User: The target is 6-carboxy-5,6,7,8-tetrahydropterin synthase from the Terrabacteria group, possibly just one domain of it.

Target sequence: MFAIGVVAQFEAAHRLRGDFGPASRLHGHTYRVEVEVAGPQLNDDGTLFDLGLLKAWVDEAVGELNYQNLDVLPAFAQRNSTAEEVARFLRETLAPRLHGKGLRMLTVRVWESPQAYAACQWELL

Starting 65-residue minibinder: NDELDELEIEDQDVRTLIVLYKAAEDPETKRKLFDVVTKRLEQMQRDGDPDADEDIRKFKEIVAQ

Computed backbone of the complex, before any changes:
């Protein structure tokens, strides 16, 4: 399997519902996002997929979150805005564009800090 | 209460503070964040920080909303 990936960053504020101590108060992060796609075959030009197009789609998806209070967005109305749920949101936003491209796997990794990440992995059709 | 923890504010990146300003609903909290962000952007500008101009532009956009 071959893989390519792109990196993006956004700023957002949120609070977690429930008994999460300090995280239940409004706070913010610089989020780092890594998006990787993987598949078994290269195109005739030796690429797995267009990196520029992947970057553009990732930047667009991340742009929906940038400088937002995540808790007022419809995607988080019924969900805590955890790093896992942010990864899922981005995966849900990206996967429809990536189906049917000969790709097999989409992985979204989200860091709220430099030391730890959450990920959402999804099989592409 | 009506406060963001002042230690958390001082440890945050300016862009994080800008988004906190946008998201805060309490007028006193917004005023505190406005003052902190303004002070930091001015310092970044004096220090020649390459991100200062873009961060100032973004903050002005948000304040105007």
């Amino acid at each position: 399997m071959f893989a390519i990936g792109v990196v993006a960053q956004f700023e957002a504020a949120h609070r977690l519902r429930g008994d999460f101590g300090p995280a239940s108060r409004l706070h913010g992060h610089t989020y780092r996002v890594e998006v990787e796609v993987a598949g078994p075959q290269l195109n005739d030009d030796g690429t797995l997929f267009d990196l520029g197009l992947l970057k553009a789609w990732v930047d667009e998806a991340v742009g929906e979150l940038n400088y937002q209070n995540l808790d007022v967005l419809p995607a988080f109305a019924q969900r805590n805005s955890t790093a896992e749920e942010v990864a899922r949101f981005l995966r849900e936003t990206l996967a429809p564009r990536l189906h049917g491209k000969g790709l097999r796997m989409l992985t979204v990794r989200v860091w709220e800090s430099p030391q730890a990440y959450a990920a959402c992995q999804w099989e592409l059709l | 209460n009506d406060e963001l923890d002042e230690l958390e504010i001082e440890d945050q990146d300016v862009r994080t503070l800008i988004v906190l300003y946008k998201a805060a609903e309490d007028p006193e909290t917004k005023r505190k964040l406005f003052d902190v962000v303004t002070k930091r952007l001015e310092q970044m500008q004096r220090d020649g920080d390459p991100d200062a101009d873009e961060d100032i532009r973004k903050f002005k956009e948000i304040v105007a909303q």

Where does the binder sit?

Model: It covers target strand residues around E11 and G28, along with target loops bearing L26 and Y67. Its helix 2 makes most of the contacts, with help from helix 4. Every structure and binding outcome here is computed rather than measured.

User: The first step mutates the binder's N-terminal loop, at positions without steady target contact. Does N1→E/D2→P/L4→V leave binding unchanged?

Model: No, predicted binding goes up, making this the best design so far and the base for the next step. E1 forms a salt bridge with target R25, which P2 grazes. V4 and E3 rest against target L26, and E3 hydrogen-bonds to it backbone to backbone. Together, the mutations seem to make the loop an extra anchor.

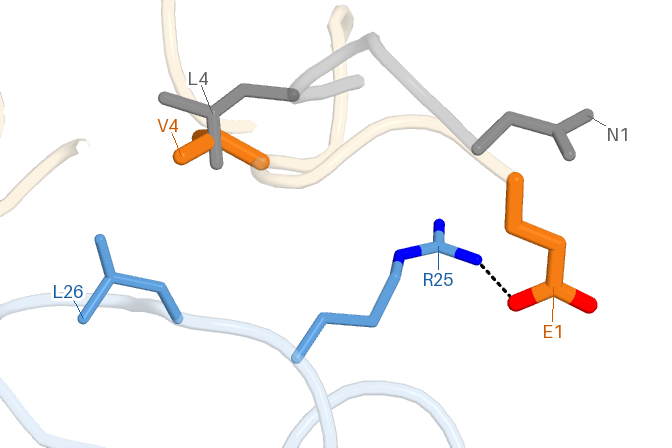
N1→E/L4→V beside target R25 and L26, with old side chains gray, new ones orange and target residues blue. Dashes in these pictures mark polar contacts in a single prediction; the text counts only contacts that most of the models share.

User: L20 lies against target L26 and H27, and K58 against target Y67. Would L20→W/K58→M make binding worse or better?

Model: Far worse, by prediction, and no reliable pose emerges. Tryptophan may be too bulky for the leucine's space.

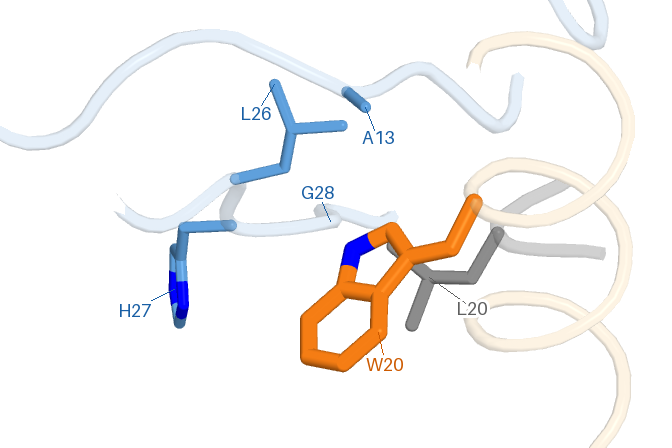
L20→W near target L26 and H27.

User: R15 touches target E11, A23 target L26 and N69, and K58 target Y67. Is R15→L/A23→Y/K58→W a poorer binder than the best design so far?

Model: Yes, a much poorer one in the predictions, with no dependable placement. Tyrosine could crowd the spot where alanine fits.

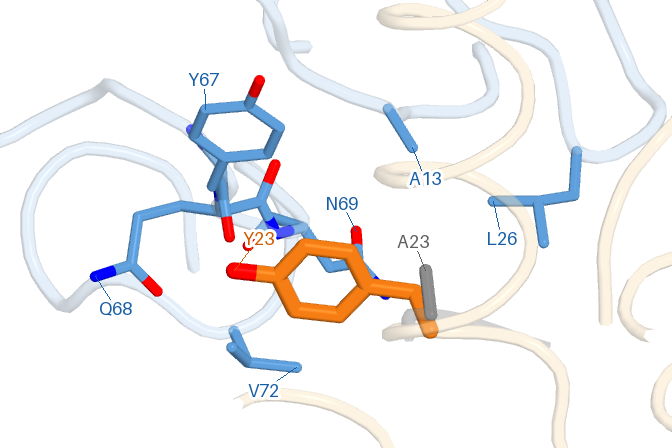
A23→Y, overlaid on the earlier pose, near target L26 and N69.

User: L20 and A23 both contact target L26. Does L20→F/A23→K leave binding unchanged?

Model: No, predicted binding falls sharply. The pose is uncertain, but both replacements are larger and might prevent helix 2 from seating.

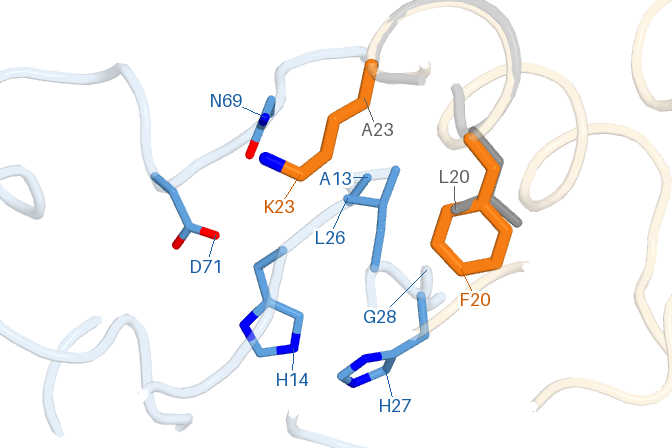
L20→F/A23→K, overlaid on the earlier pose, near target L26, H27 and N69.

User: E1 pairs with target R25, R15 meets target E11, and L20 meets target L26 and H27. Would E1→L/R15→K/L20→R be worse or better?

Model: Far worse, as modelled, with no trustworthy pose. Putting a charge into L20's nonpolar contact is one plausible cost.

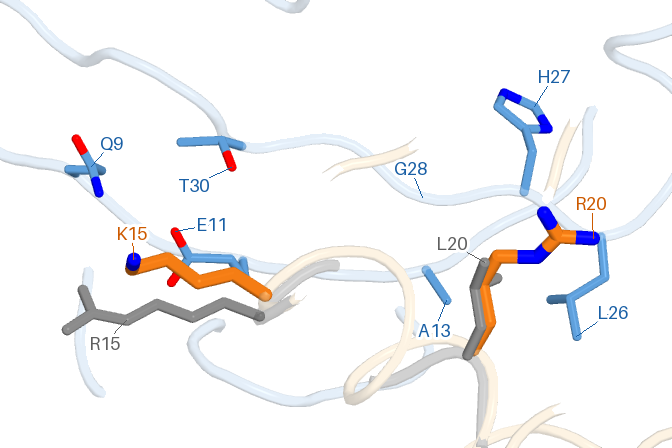
R15→K/L20→R, overlaid on the earlier pose, near target E11, L26 and H27.

User: L20 leans on target L26, A24 just brushes it, and K58 contacts target Y67. Is L20→P/A24→L/K58→R a poorer binder?

Model: Yes, it is predicted to be far poorer, and its placement is unresolved. Proline lacks a backbone hydrogen-bond donor and may disrupt helix 2.

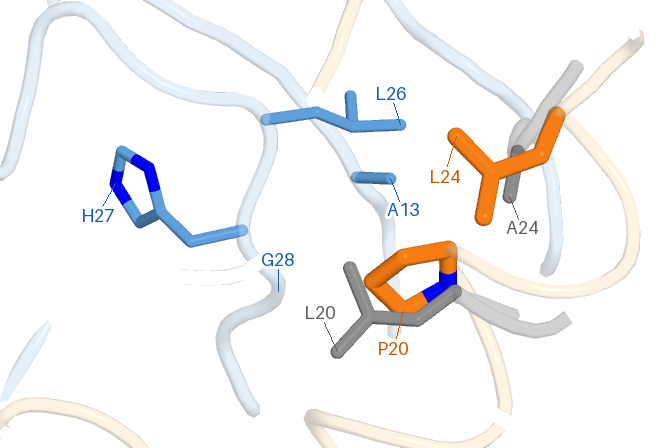
L20→P/A24→L near target L26 and H27.

User: T16 sits against target G28, and K58 against target Y67. Does T16→H/K58→L leave binding unchanged?

Model: No, computed binding drops steeply, leaving no convincing pose. Glycine allows a close approach, which a histidine ring might obstruct.

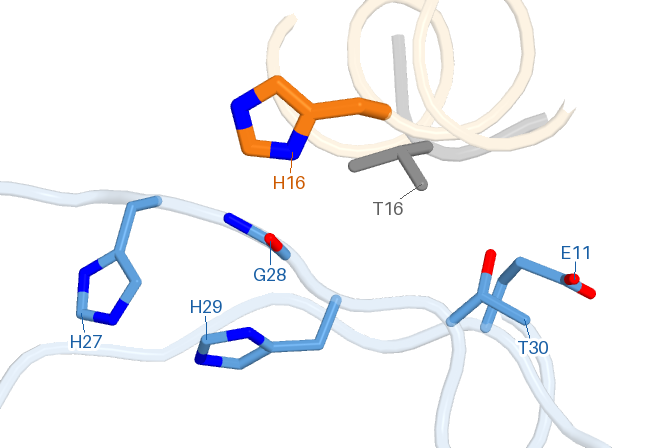
T16→H, overlaid on the earlier pose, near target G28, H29 and T30.

User: R15 contacts target E11, A23 contacts target L26 and N69, and I62 grazes target Y67. Would R15→M/A23→L/I62→E hurt or help?

Model: It hurts predicted binding greatly. The binder changes pose: L23 lies on target E11, G28 and H29, M15 skims target L26, and E62 has no stable partner. Leucine may not fit alanine's original seat.

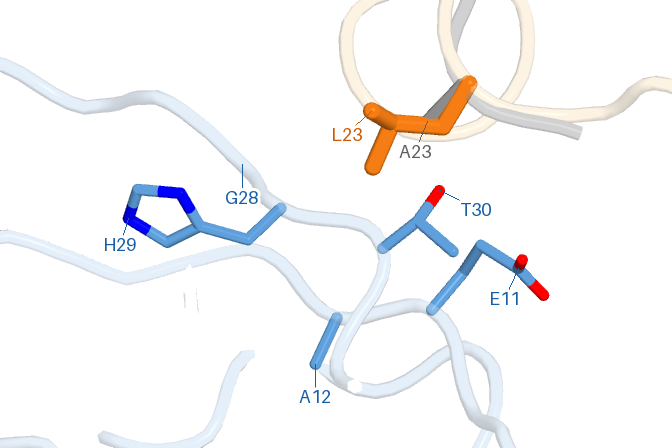
A23→L near target E11, G28 and H29, with the old binder overlaid on the new pose.

User: E3 hydrogen-bonds to the backbone of target L26, and K22 to that of target Y67, a residue K58 also touches. Is E3→A/K22→R/K58→A a poorer binder?

Model: Yes, far poorer by prediction, with no credible pose. The alanines may remove useful packing, and arginine may not reproduce lysine's hydrogen bond.

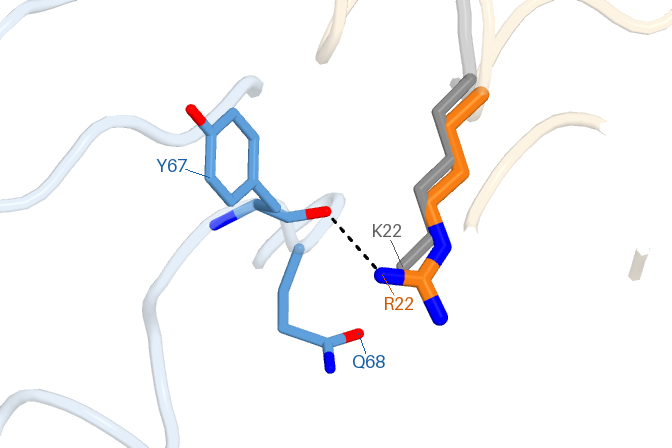
K22→R near target Y67 and Q68.

User: D5 forms a salt bridge with target R25, while E54 in helix 4 has no lasting target contact. Does D5→S/E54→A leave binding unchanged?

Model: No, predicted binding rises, and this becomes the best design so far. S5 only brushes target R25 and A54 still has no partner, but P2's backbone now hydrogen-bonds to target R25, and Q12 to the backbone of target G28. The loop may settle more favorably, though neither mutation can be credited alone.

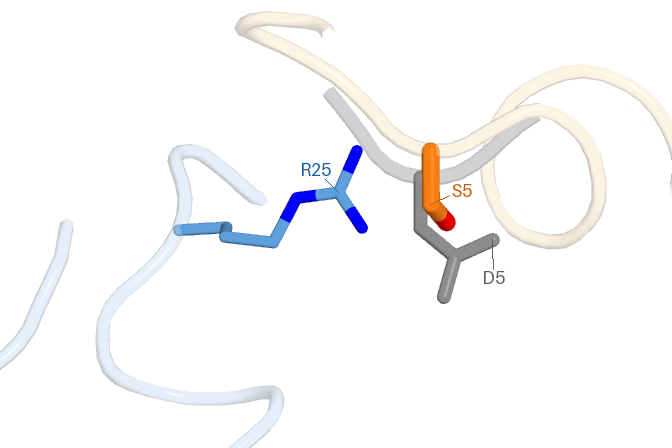
D5→S beside target R25.

User: E1 pairs with target R25, V4 touches target L26, and K22 bonds to target Y67's backbone. Would E1→Q/V4→W/K22→L be worse or better?

Model: Worse, as computed. W4 gains a hydrogen bond to target L26's backbone, but Q1 loses the salt bridge and leucine cannot supply lysine's hydrogen bond. P2, E3 and E8 also lose contacts, so the losses probably outweigh the gain.

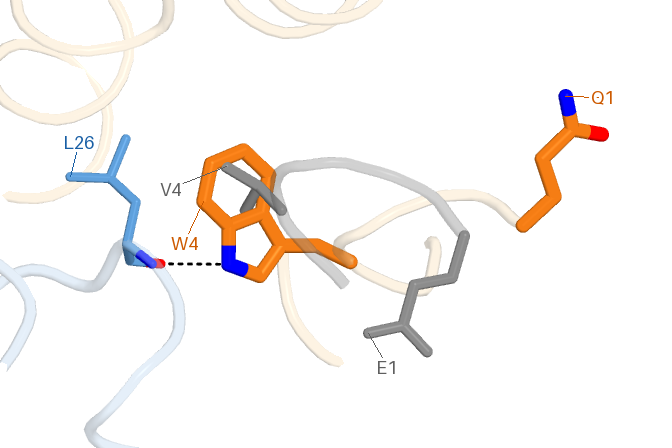
E1→Q/V4→W with target L26, the old binder overlaid on the new pose.

User: D13 grazes target T30, R15 meets target E11, and K22 bonds to target Y67. Is D13→K/R15→V/K22→E a poorer binder?

Model: Yes, much poorer in the predictions. K13 hydrogen-bonds to target T30 and V15 still meets target E11, but E22 scarcely reaches target Y67. I18 and V19 lose target Y67 and Q68, respectively, suggesting a loosened hold on that loop.

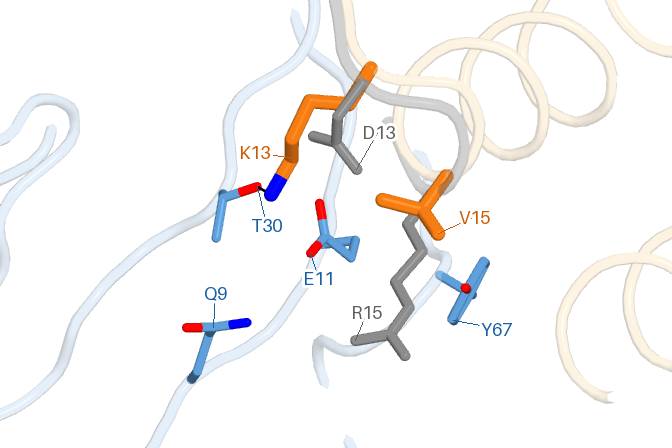
D13→K/R15→V near target E11, T30 and Y67.

User: I18, K22 and, faintly, I62 all contact target Y67. Does I18→V/K22→Q/I62→W leave binding unchanged?

Model: No, modelled binding falls a long way. W62 lies against target Y67, but V18 and Q22 disengage and V19 loses target Q68. Added bulk on helix 4 apparently cannot replace helix 2's reach.

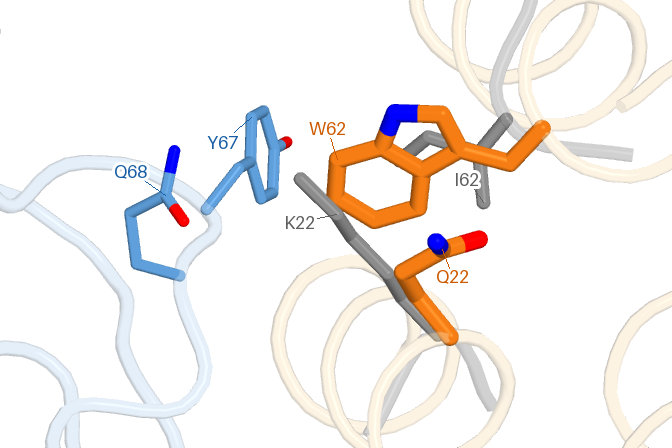
K22→Q/I62→W near target Y67 and Q68.

User: S5 and D13 lightly touch target R25 and T30, respectively. E8 in helix 1 rests on target H27 and bonds to target G28's backbone. Would S5→D/E8→Y/D13→L be worse or better?

Model: Far worse, by prediction. The mutated positions keep their contacts, and R15 gains a salt bridge with target E11 while Q12 loses its bond to target G28. These changes do not readily explain so large a drop.

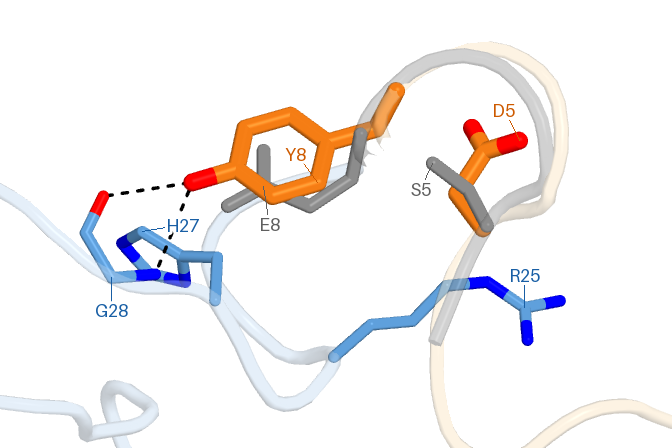
S5→D/E8→Y near target R25, H27 and G28.

User: E1 has its salt bridge to target R25, and K39 in helix 3 has no steady target contact. Is E1→N/K39→Q a poorer binder?

Model: No, it is predicted to be about equivalent, and the best design so far stays. N1 merely brushes target R25, suggesting that the salt bridge is dispensable.

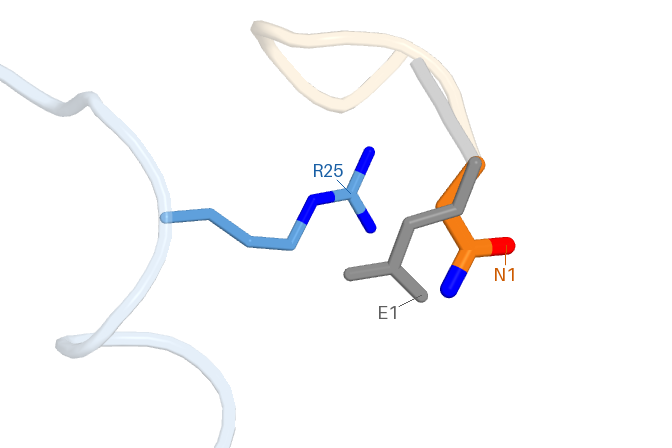
E1→N beside target R25.

User: S5 skims target R25, and R15 lies against target E11. Does S5→Y/R15→K leave binding unchanged?

Model: No, predicted binding goes down. Y5 reaches target P22 and K15 retains target E11, but P2, E3 and E8 lose contacts along target R25 to H27, and D13 nears the like-charged target E11. Tyrosine may pull the binder's loop out of position.

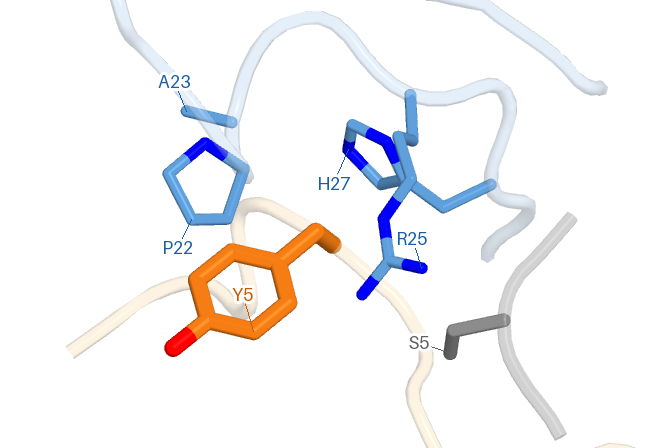
S5→Y near target P22 and R25, with the old binder overlaid on the new pose.

User: T16 rests on target G28 and hydrogen-bonds to target T30. Would T16→V be worse or better?

Model: Better, as predicted, so it is kept. V16 fits against target G28 and H29. Valine swaps threonine's hydroxyl for a methyl at similar size, and the nonpolar packing seems to outweigh losing the bond to target T30. The gain also comes despite Q12 losing its bond to target G28 and D13 approaching target E11.

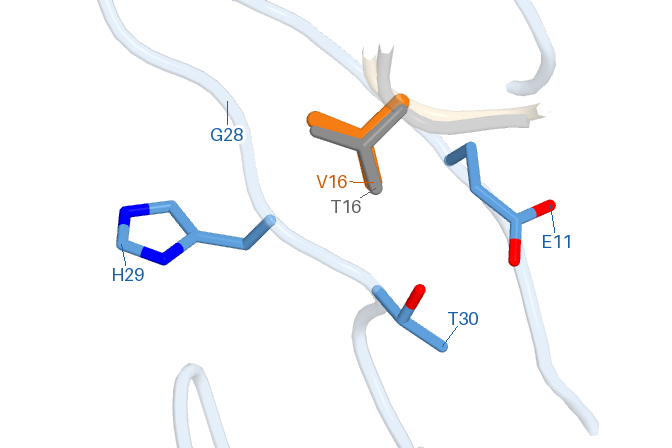
T16→V near target G28, H29 and T30.

User: Which design is best overall?

Model: The one carrying N1→E/D2→P/L4→V/D5→S/T16→V/E54→A. It is predicted to bind far better than the start, with a confidently modelled interface.

Final sequence: EPEVSELEIEDQDVRVLIVLYKAAEDPETKRKLFDVVTKRLEQMQRDGDPDADADIRKFKEIVAQ

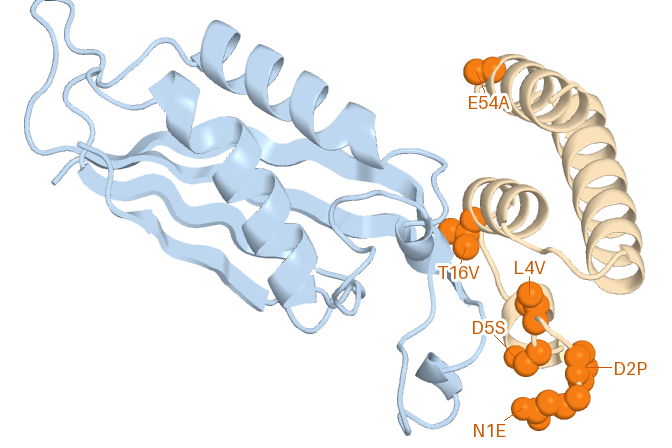
The final complex, with the target pale blue, the binder pale orange and side chains that differ from the start as orange spheres.

User: What does this target want from a binder?

Model: The predictions favor a compact, nonpolar face on helix 2: V16 against target G28 and H29, V19 against target A12, A13, Y67 and Q68, L20 against target L26 and H27, and small A23 against target L26 and N69. Around target Y67, they favor the reach of R15, I18 and K58, with K22 donating a hydrogen bond to its backbone. At the N-terminus, P2, E3, V4 and E8 follow target R25 to G28, where packing and backbone hydrogen bonds appear to matter more than salt bridges.

The predictions argue against bulky residues at binder positions 16 and 23, aromatics, arginine or proline at 20, large rings in the N-terminal loop, and replacing K22 or K58. Those warnings all come from combined mutations, so individual blame is uncertain. Only the preference for valine over threonine at position 16 rests on an isolated change.